# Designing a minibinder for the molybdopterin synthase sulfur carrier subunit

The target is the bacterial molybdopterin synthase sulfur carrier subunit.

Target sequence: MRLRLFASLRDAAGIEAVELELPDDITVGEALDQLCALYPALGRWREHIMLARNRRYVTIEDRLADGDEIALFPPVSGG

Starting binder sequence: SEEEEMSRELYQRIIQLVLDAAEEYDLSDKALDRLIDIVIERFRNNPKGLDPDEFLEEVERLVDREVKEAAEEEEEQ

Co-folded model of the target and the binder:
Amino acid sequence: MRLRLFASLRDAAGIEAVELELPDDITVGEALDQLCALYPALGRWREHIMLARNRRYVTIEDRLADGDEIALFPPVSGG
Amino acid sequence: SEEEEMSRELYQRIIQLVLDAAEEYDLSDKALDRLIDIVIERFRNNPKGLDPDEFLEEVERLVDREVKEAAEEEEEQ
């Protein structure tokens, strides 16, 4: 599964993209938990990160599959 | 917080518009990064009370510019 980070998420994590090996039938929320464990700097946005699976918005309860591309966008309010 | 909710909805609409355009016109990763960076900067630099219709029109113009630049690059190659 490939994750792409945009804007301030990219800057905070220090990466533009990362390939993660995640369990089959994982939820968006579970994938976020694993990403934030690897890149703790993202934790401050965890509750407000917006996600798109294959360029379409998804919810935290949506399921992900191997080979999906997940785009992560920072919240509208940057502080 | 009503203003924050309206801004979030507009932000989501604009990001989706950019993603749709990138897929429709097969924009490069570089072009998509530029568009997303510009959109986010515009939201952060705009005061409360952003006019949604005007911003959507501005974003559409930015997308059209990237599509034109991508087409010109292909013709030159």

All structures and outcomes here come from computation, not from measurement.

## Contacts around the target's strands

The first mutant is Q12K/L32E. In the starting binder, Q12 of helix 1 rests on target M50, and L32 of helix 2 rests on target F6. Together the edits increase predicted affinity, and this mutant becomes the baseline. K12 keeps M50 and adds packing and a backbone hydrogen bond with target Y57, while E32 forms salt bridges with target R4 and R55. An acid plausibly suits this basic patch better than leucine, although either edit could contribute.

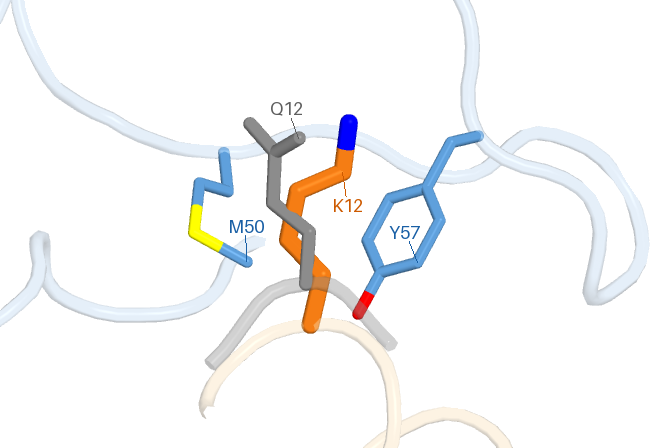
Q12K beside target M50 and Y57, with the old side chain gray, the new one orange and target residues blue. These views use one predicted model apiece and draw its polar contacts as dashes; some don't hold up in repeat predictions, and the text doesn't count them.

L19A/D29K/R44K alters L19, which lies against target R55 and F73; D29, which pairs with target R2 and R4; and R44, which grazes target S8 and P74. These substitutions sharply reduce predicted affinity. No reliable bound structure emerges, but lost packing at 19 and a positive charge facing the arginines are reasonable suspects.

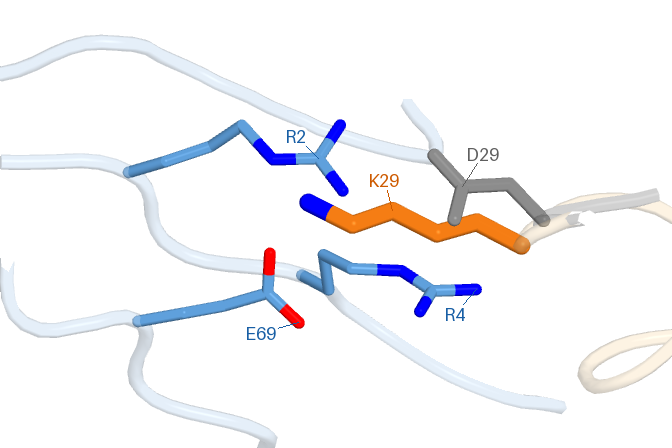
D29K near target R2, R4 and E69, with the mutant superimposed on the baseline's pose.

In Y11L/I15V/E32N/I40V, the original Y11 contacts target M50, P75 and V76 and hydrogen-bonds to the backbone of P74. Binder I15 touches target F73, I40 touches P74, and E32 bridges R4 and R55. The combination is strongly unfavorable for predicted binding. The complex cannot be modelled with confidence, perhaps because the smaller side chains give up nonpolar surface, a hydroxyl and a charge all at once.

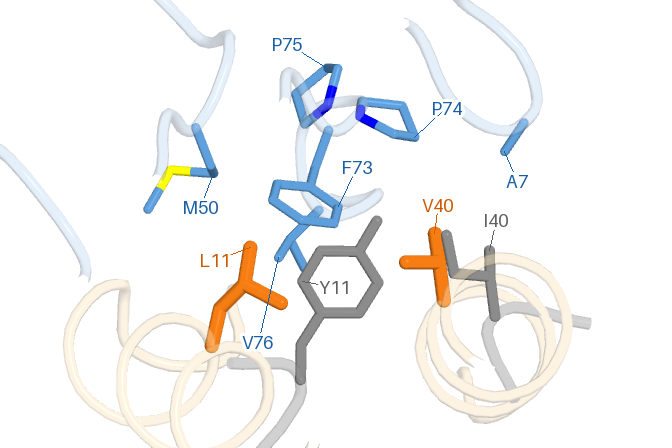
Y11L and I40V with target A7, M50, F73, P74, P75 and V76.

R8L/K12R/L19F/E23Q runs along helix 1, where R8 meets target V76, K12 meets M50 and Y57, L19 meets R55 and F73, and E23 meets R55. The change decreases computed affinity. L8 adds target M50 and F19 adds A52, while R12 and Q23 keep their partners. However, binder Q16 and D29 lose hydrogen bonds involving the backbone at target R55 and R4, respectively. The rigid ring may fit at its neighbors' expense.

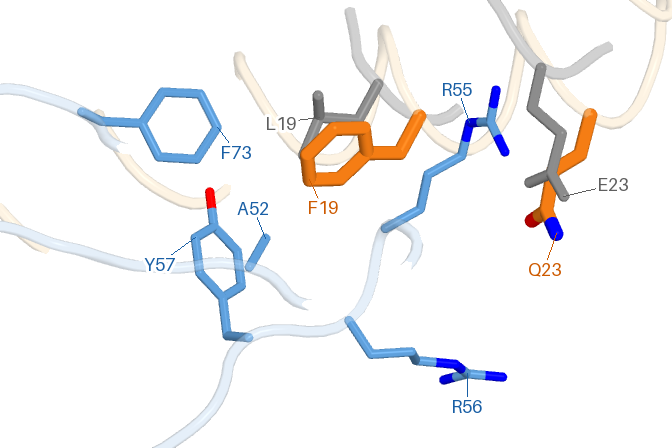
L19F and E23Q with target A52, R55, R56, Y57 and F73.

S7L/D33T/N46V changes S7, which brushes target V76; D33, which pairs with target R4 and touches F6; and N46, a loop residue with no lasting target contact. The substitutions enhance predicted affinity, and all join the baseline. T33 keeps F6 and hydrogen-bonds to target R4 and E16, whereas L7 and V46 gain no contacts. Aspartate lay near E16 in the starting design, so a neutral hydroxyl may serve better between opposite charges, though this edit is not tested alone.

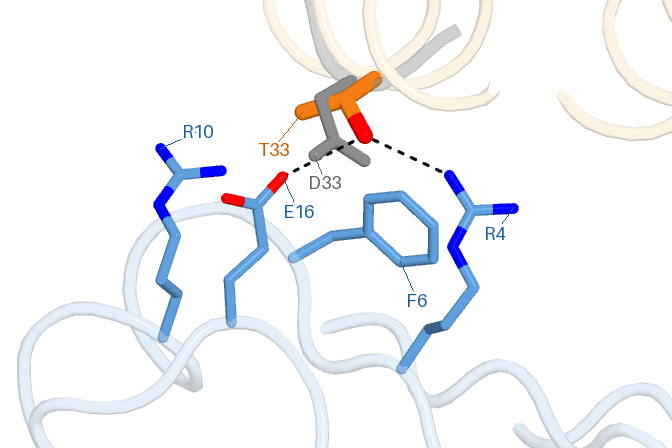
D33T with target R4, F6, R10 and E16.

## The center and rim of the interface

L19V/R44Q replaces the leucine on target R55 and F73 and an arginine that only skims target A7, S8 and G79. The pair is unfavorable for modelled binding. V19 keeps R55, gaining a backbone hydrogen bond there, but loses F73, and Q44 stays peripheral. Valine is probably too short to reach the aromatic ring.

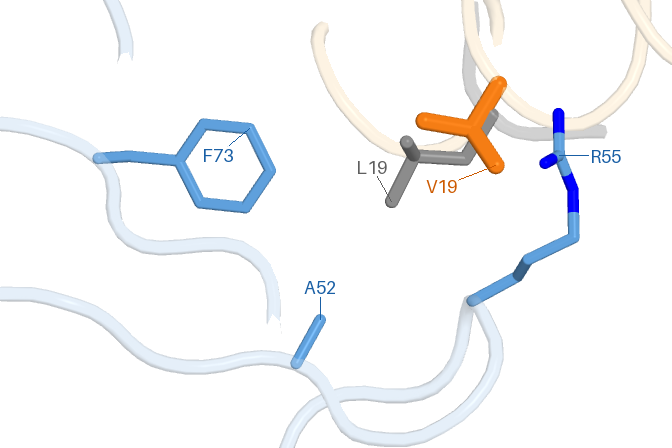
L19V with target A52, R55 and F73.

E3R/K68R changes residues in helices 1 and 3 that have no persistent target contact. It leaves predicted affinity about the same, and the baseline stands. Neither arginine engages the target, which probably explains why even a charge reversal is tolerated.

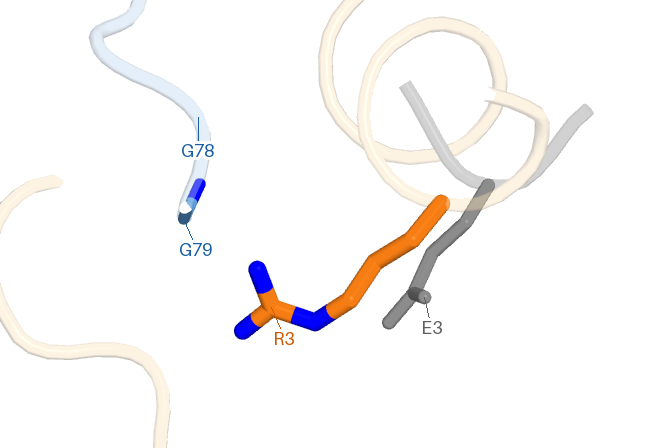
E3R with target G78 and G79.

In E23F/D37P, the original E23 lightly touches target R55, and D37 forms a salt bridge with target R10. The substitutions greatly reduce expected affinity, and no dependable binding geometry is found. Proline cannot pair with arginine and lacks the backbone NH that a helix needs, so it may also distort helix 2.

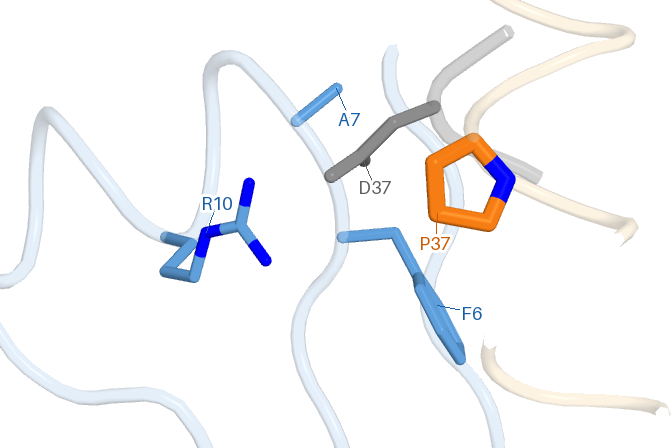
D37P with target F6, A7 and R10.

E23Y/D37M/R44Q revisits those positions and the marginally engaged R44. It is highly unfavorable for predicted binding. M37 lies against target F6 and A7 in place of the R10 salt bridge, Y23 only grazes R55, and Q44 has no steady partner. Methionine suits helices, so the lost charge may matter in its own right. Both mutants at 37 also put a ring at 23, however, leaving the cause unresolved.

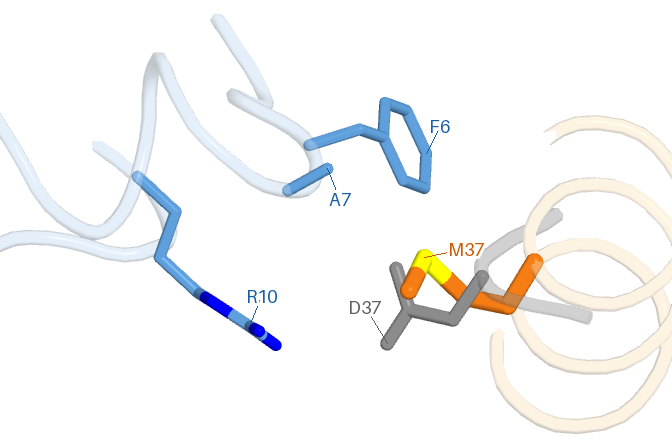
D37M with target F6, A7 and R10.

K12Q/I36V/V39A/R44Y alters K12, on target M50 and Y57; I36, on target F6 and F73; V39, which has no regular target contact; and R44 at the rim. The change lowers predicted affinity. Q12 and V36 keep their partners, A39 gains none, and Y44 touches target G78 and hydrogen-bonds to the backbone of P75. Binder T33 loses target F6, but the contacts offer no clear explanation.

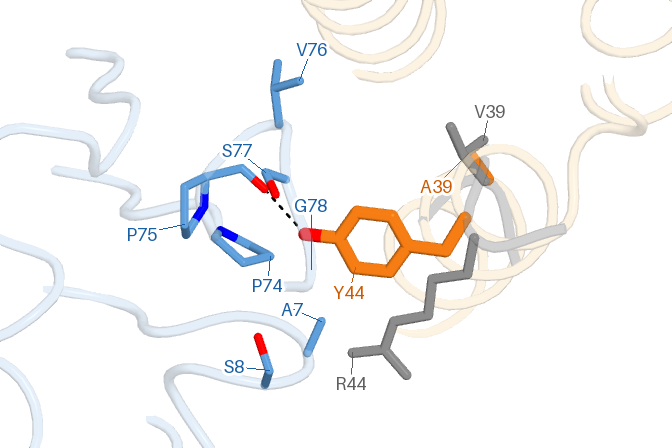
R44Y and V39A with target A7, S8 and P74 through G78.

## The arginine patch and the aromatic surface

L19Q/D29E edits the leucine on target R55 and F73 and the aspartate paired with target R2 and R4. These substitutions reduce computed affinity. Q19 keeps its partners and E29 keeps the salt bridges, but the backbone hydrogen bond with R4 disappears. A polar amide may be a poor match for F73, and the longer acid may shift the local geometry.

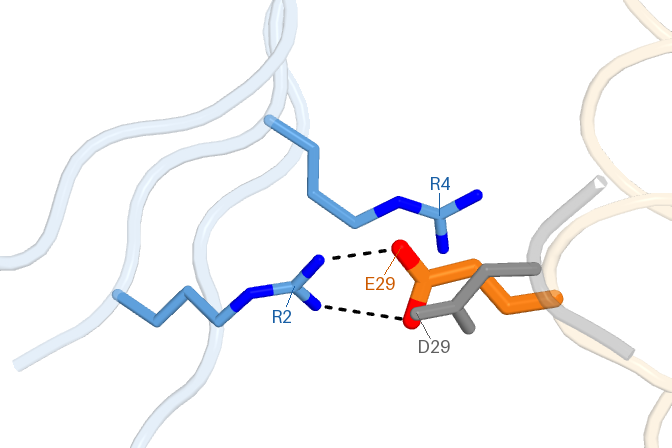
D29E with target R2 and R4.

I15L/L19V/E32M changes I15 and L19, which both contact target F73, and E32, which bridges target R4 and R55. The set is markedly unfavorable for predicted binding. L15 retains F73, V19 again loses it, and M32 merely brushes the arginines. Binder K12 also loses its backbone hydrogen bond with target Y57. Weakening packing and charge pairing together probably accounts for the large drop.

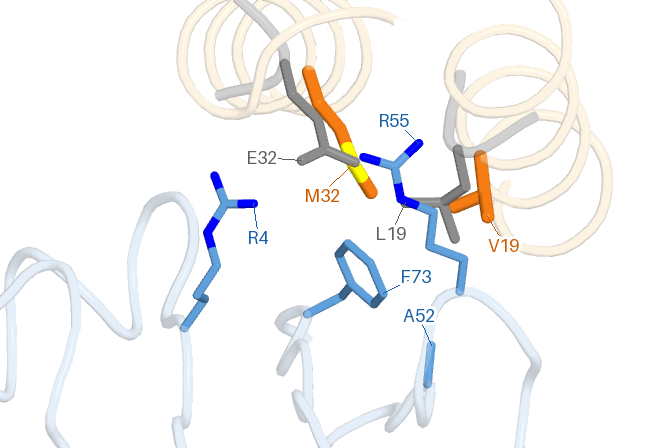
L19V and E32M with target R4, A52, R55 and F73.

L19M/E24Q/A31G/I36V alters L19, on target R55 and F73, and I36, on target F6 and F73; E24 and A31 make no sustained target contact. The change increases predicted affinity, and all four edits enter the baseline. M19 keeps leucine's partners and adds target A52 and Y57, V36 retains its contacts, and Q24 and G31 stay unengaged. Methionine is not tested alone, but its long, flexible, nonpolar chain may fit where shorter, polar or rigid ones do not.

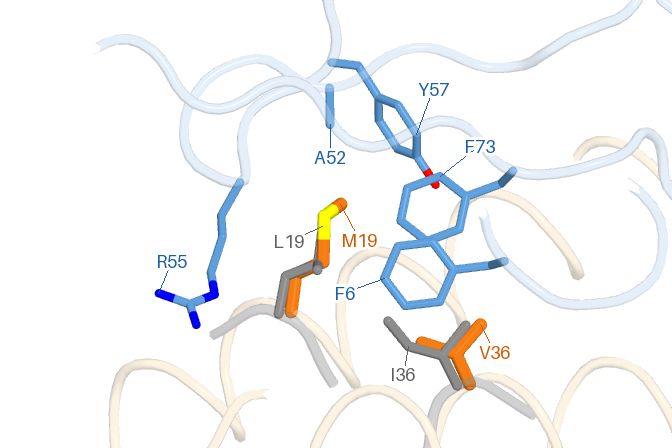
L19M and I36V with target F6, A52, R55, Y57 and F73.

## The target's C-terminal loop and the opposing helices

R8M/Y11D/E23L/F43Y edits R8 and F43, both on target V76; Y11, which spans target M50 and P74 to V76; and E23, now paired with target R56. The substitutions severely reduce modelled affinity. D11 hydrogen-bonds to target V76 and S77, but M8 disengages, Y43 scarcely touches the loop, and L23 trades its salt bridge for contact with R55. Binder K12 loses target M50, and M19 loses Y57. The new polar bonds apparently cannot replace aromatic packing and charge pairing.

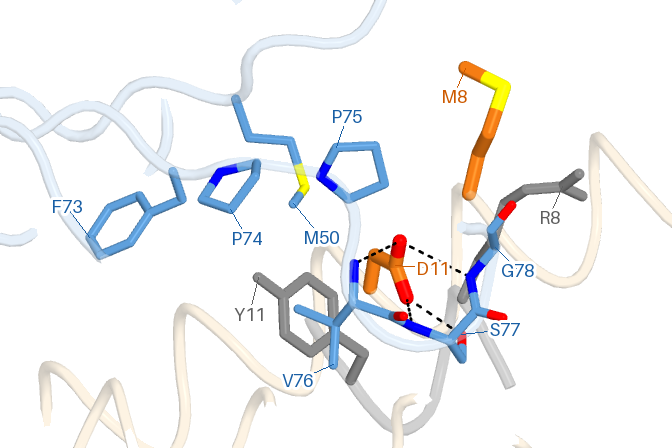
Y11D and R8M with target M50 and F73 through G78.

R8L/D26R/F43H changes the same neighbors of target V76, along with D26, a loop residue without a stable target contact. It is unfavorable for predicted binding. L8 still meets V76 and R26 finds no partner, while H43 makes only glancing contact. Like tyrosine, histidine may be too polar to substitute for phenylalanine here.

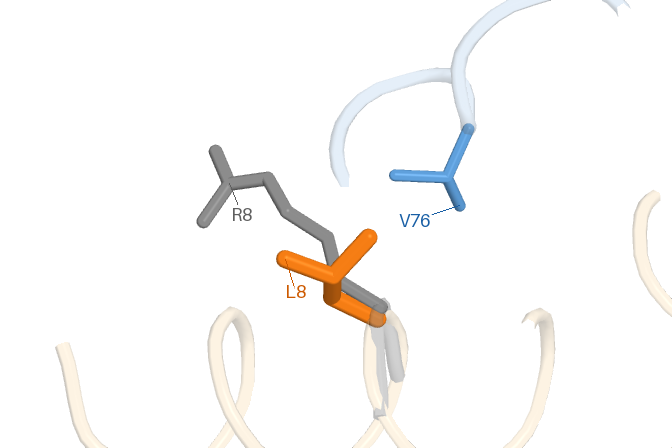
R8L beside target V76.

E9R/M19L/E32L changes the noncontacting E9; M19, on target A52, R55, Y57 and F73; and E32, which bridges target R4 and R55. It greatly decreases expected affinity, so the baseline stays. R9 makes no steady contact, L19 loses A52 and Y57, and L32 returns to target F6 without salt bridges. Binder Q16 also loses its hydrogen bond to the target R55 backbone. Reverting both residues supports their joint value, although E9R could contribute.

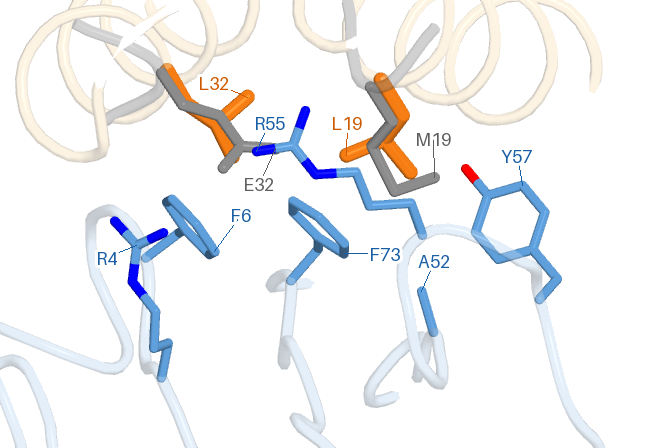
M19L and E32L with target R4, F6, A52, R55, Y57 and F73.

## What the target wants from a binder

The best design carries S7L/Q12K/L19M/E24Q/A31G/L32E/D33T/I36V/N46V. Its predicted binding is far better than that of the starting design, and its interface is modelled with confidence.

Final binder sequence: SEEEEMLRELYKRIIQLVMDAAEQYDLSDKGETRLVDIVIERFRNVPKGLDPDEFLEEVERLVDREVKEAAEEEEEQ

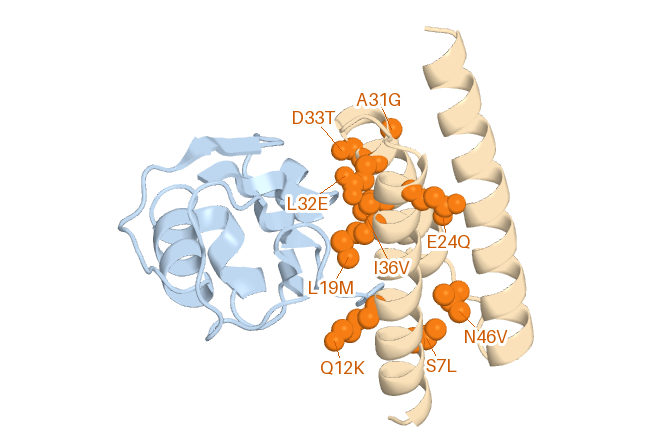
The final complex, with the target pale blue, the binder pale orange and side chains that differ from the start as orange spheres.

The predictions favor a nonpolar center. Binder I15, M19, V36 and I40 cover target F6, F73 and P74, with flexible methionine the preferred residue at 19. Aromatic Y11 and F43 hold the loop around target V76, while K12 and Q16 supply packing and hydrogen bonds near target R55 and Y57.

Around this center, they favor acids facing the target's arginines: binder D29 at R2 and R4, E32 at R4 and R55, D37 at R10, and D20 and E23 at R56. Between target R4 and E16, the neutral hydroxyl of binder T33 appears suitable.

The predictions argue against shortening binder residue 19 or making it polar or aromatic, replacing Y11 or F43, removing or reversing the acidic charges, and placing proline in helix 2. Because every mutant combines edits, these preferences for individual positions remain inferences.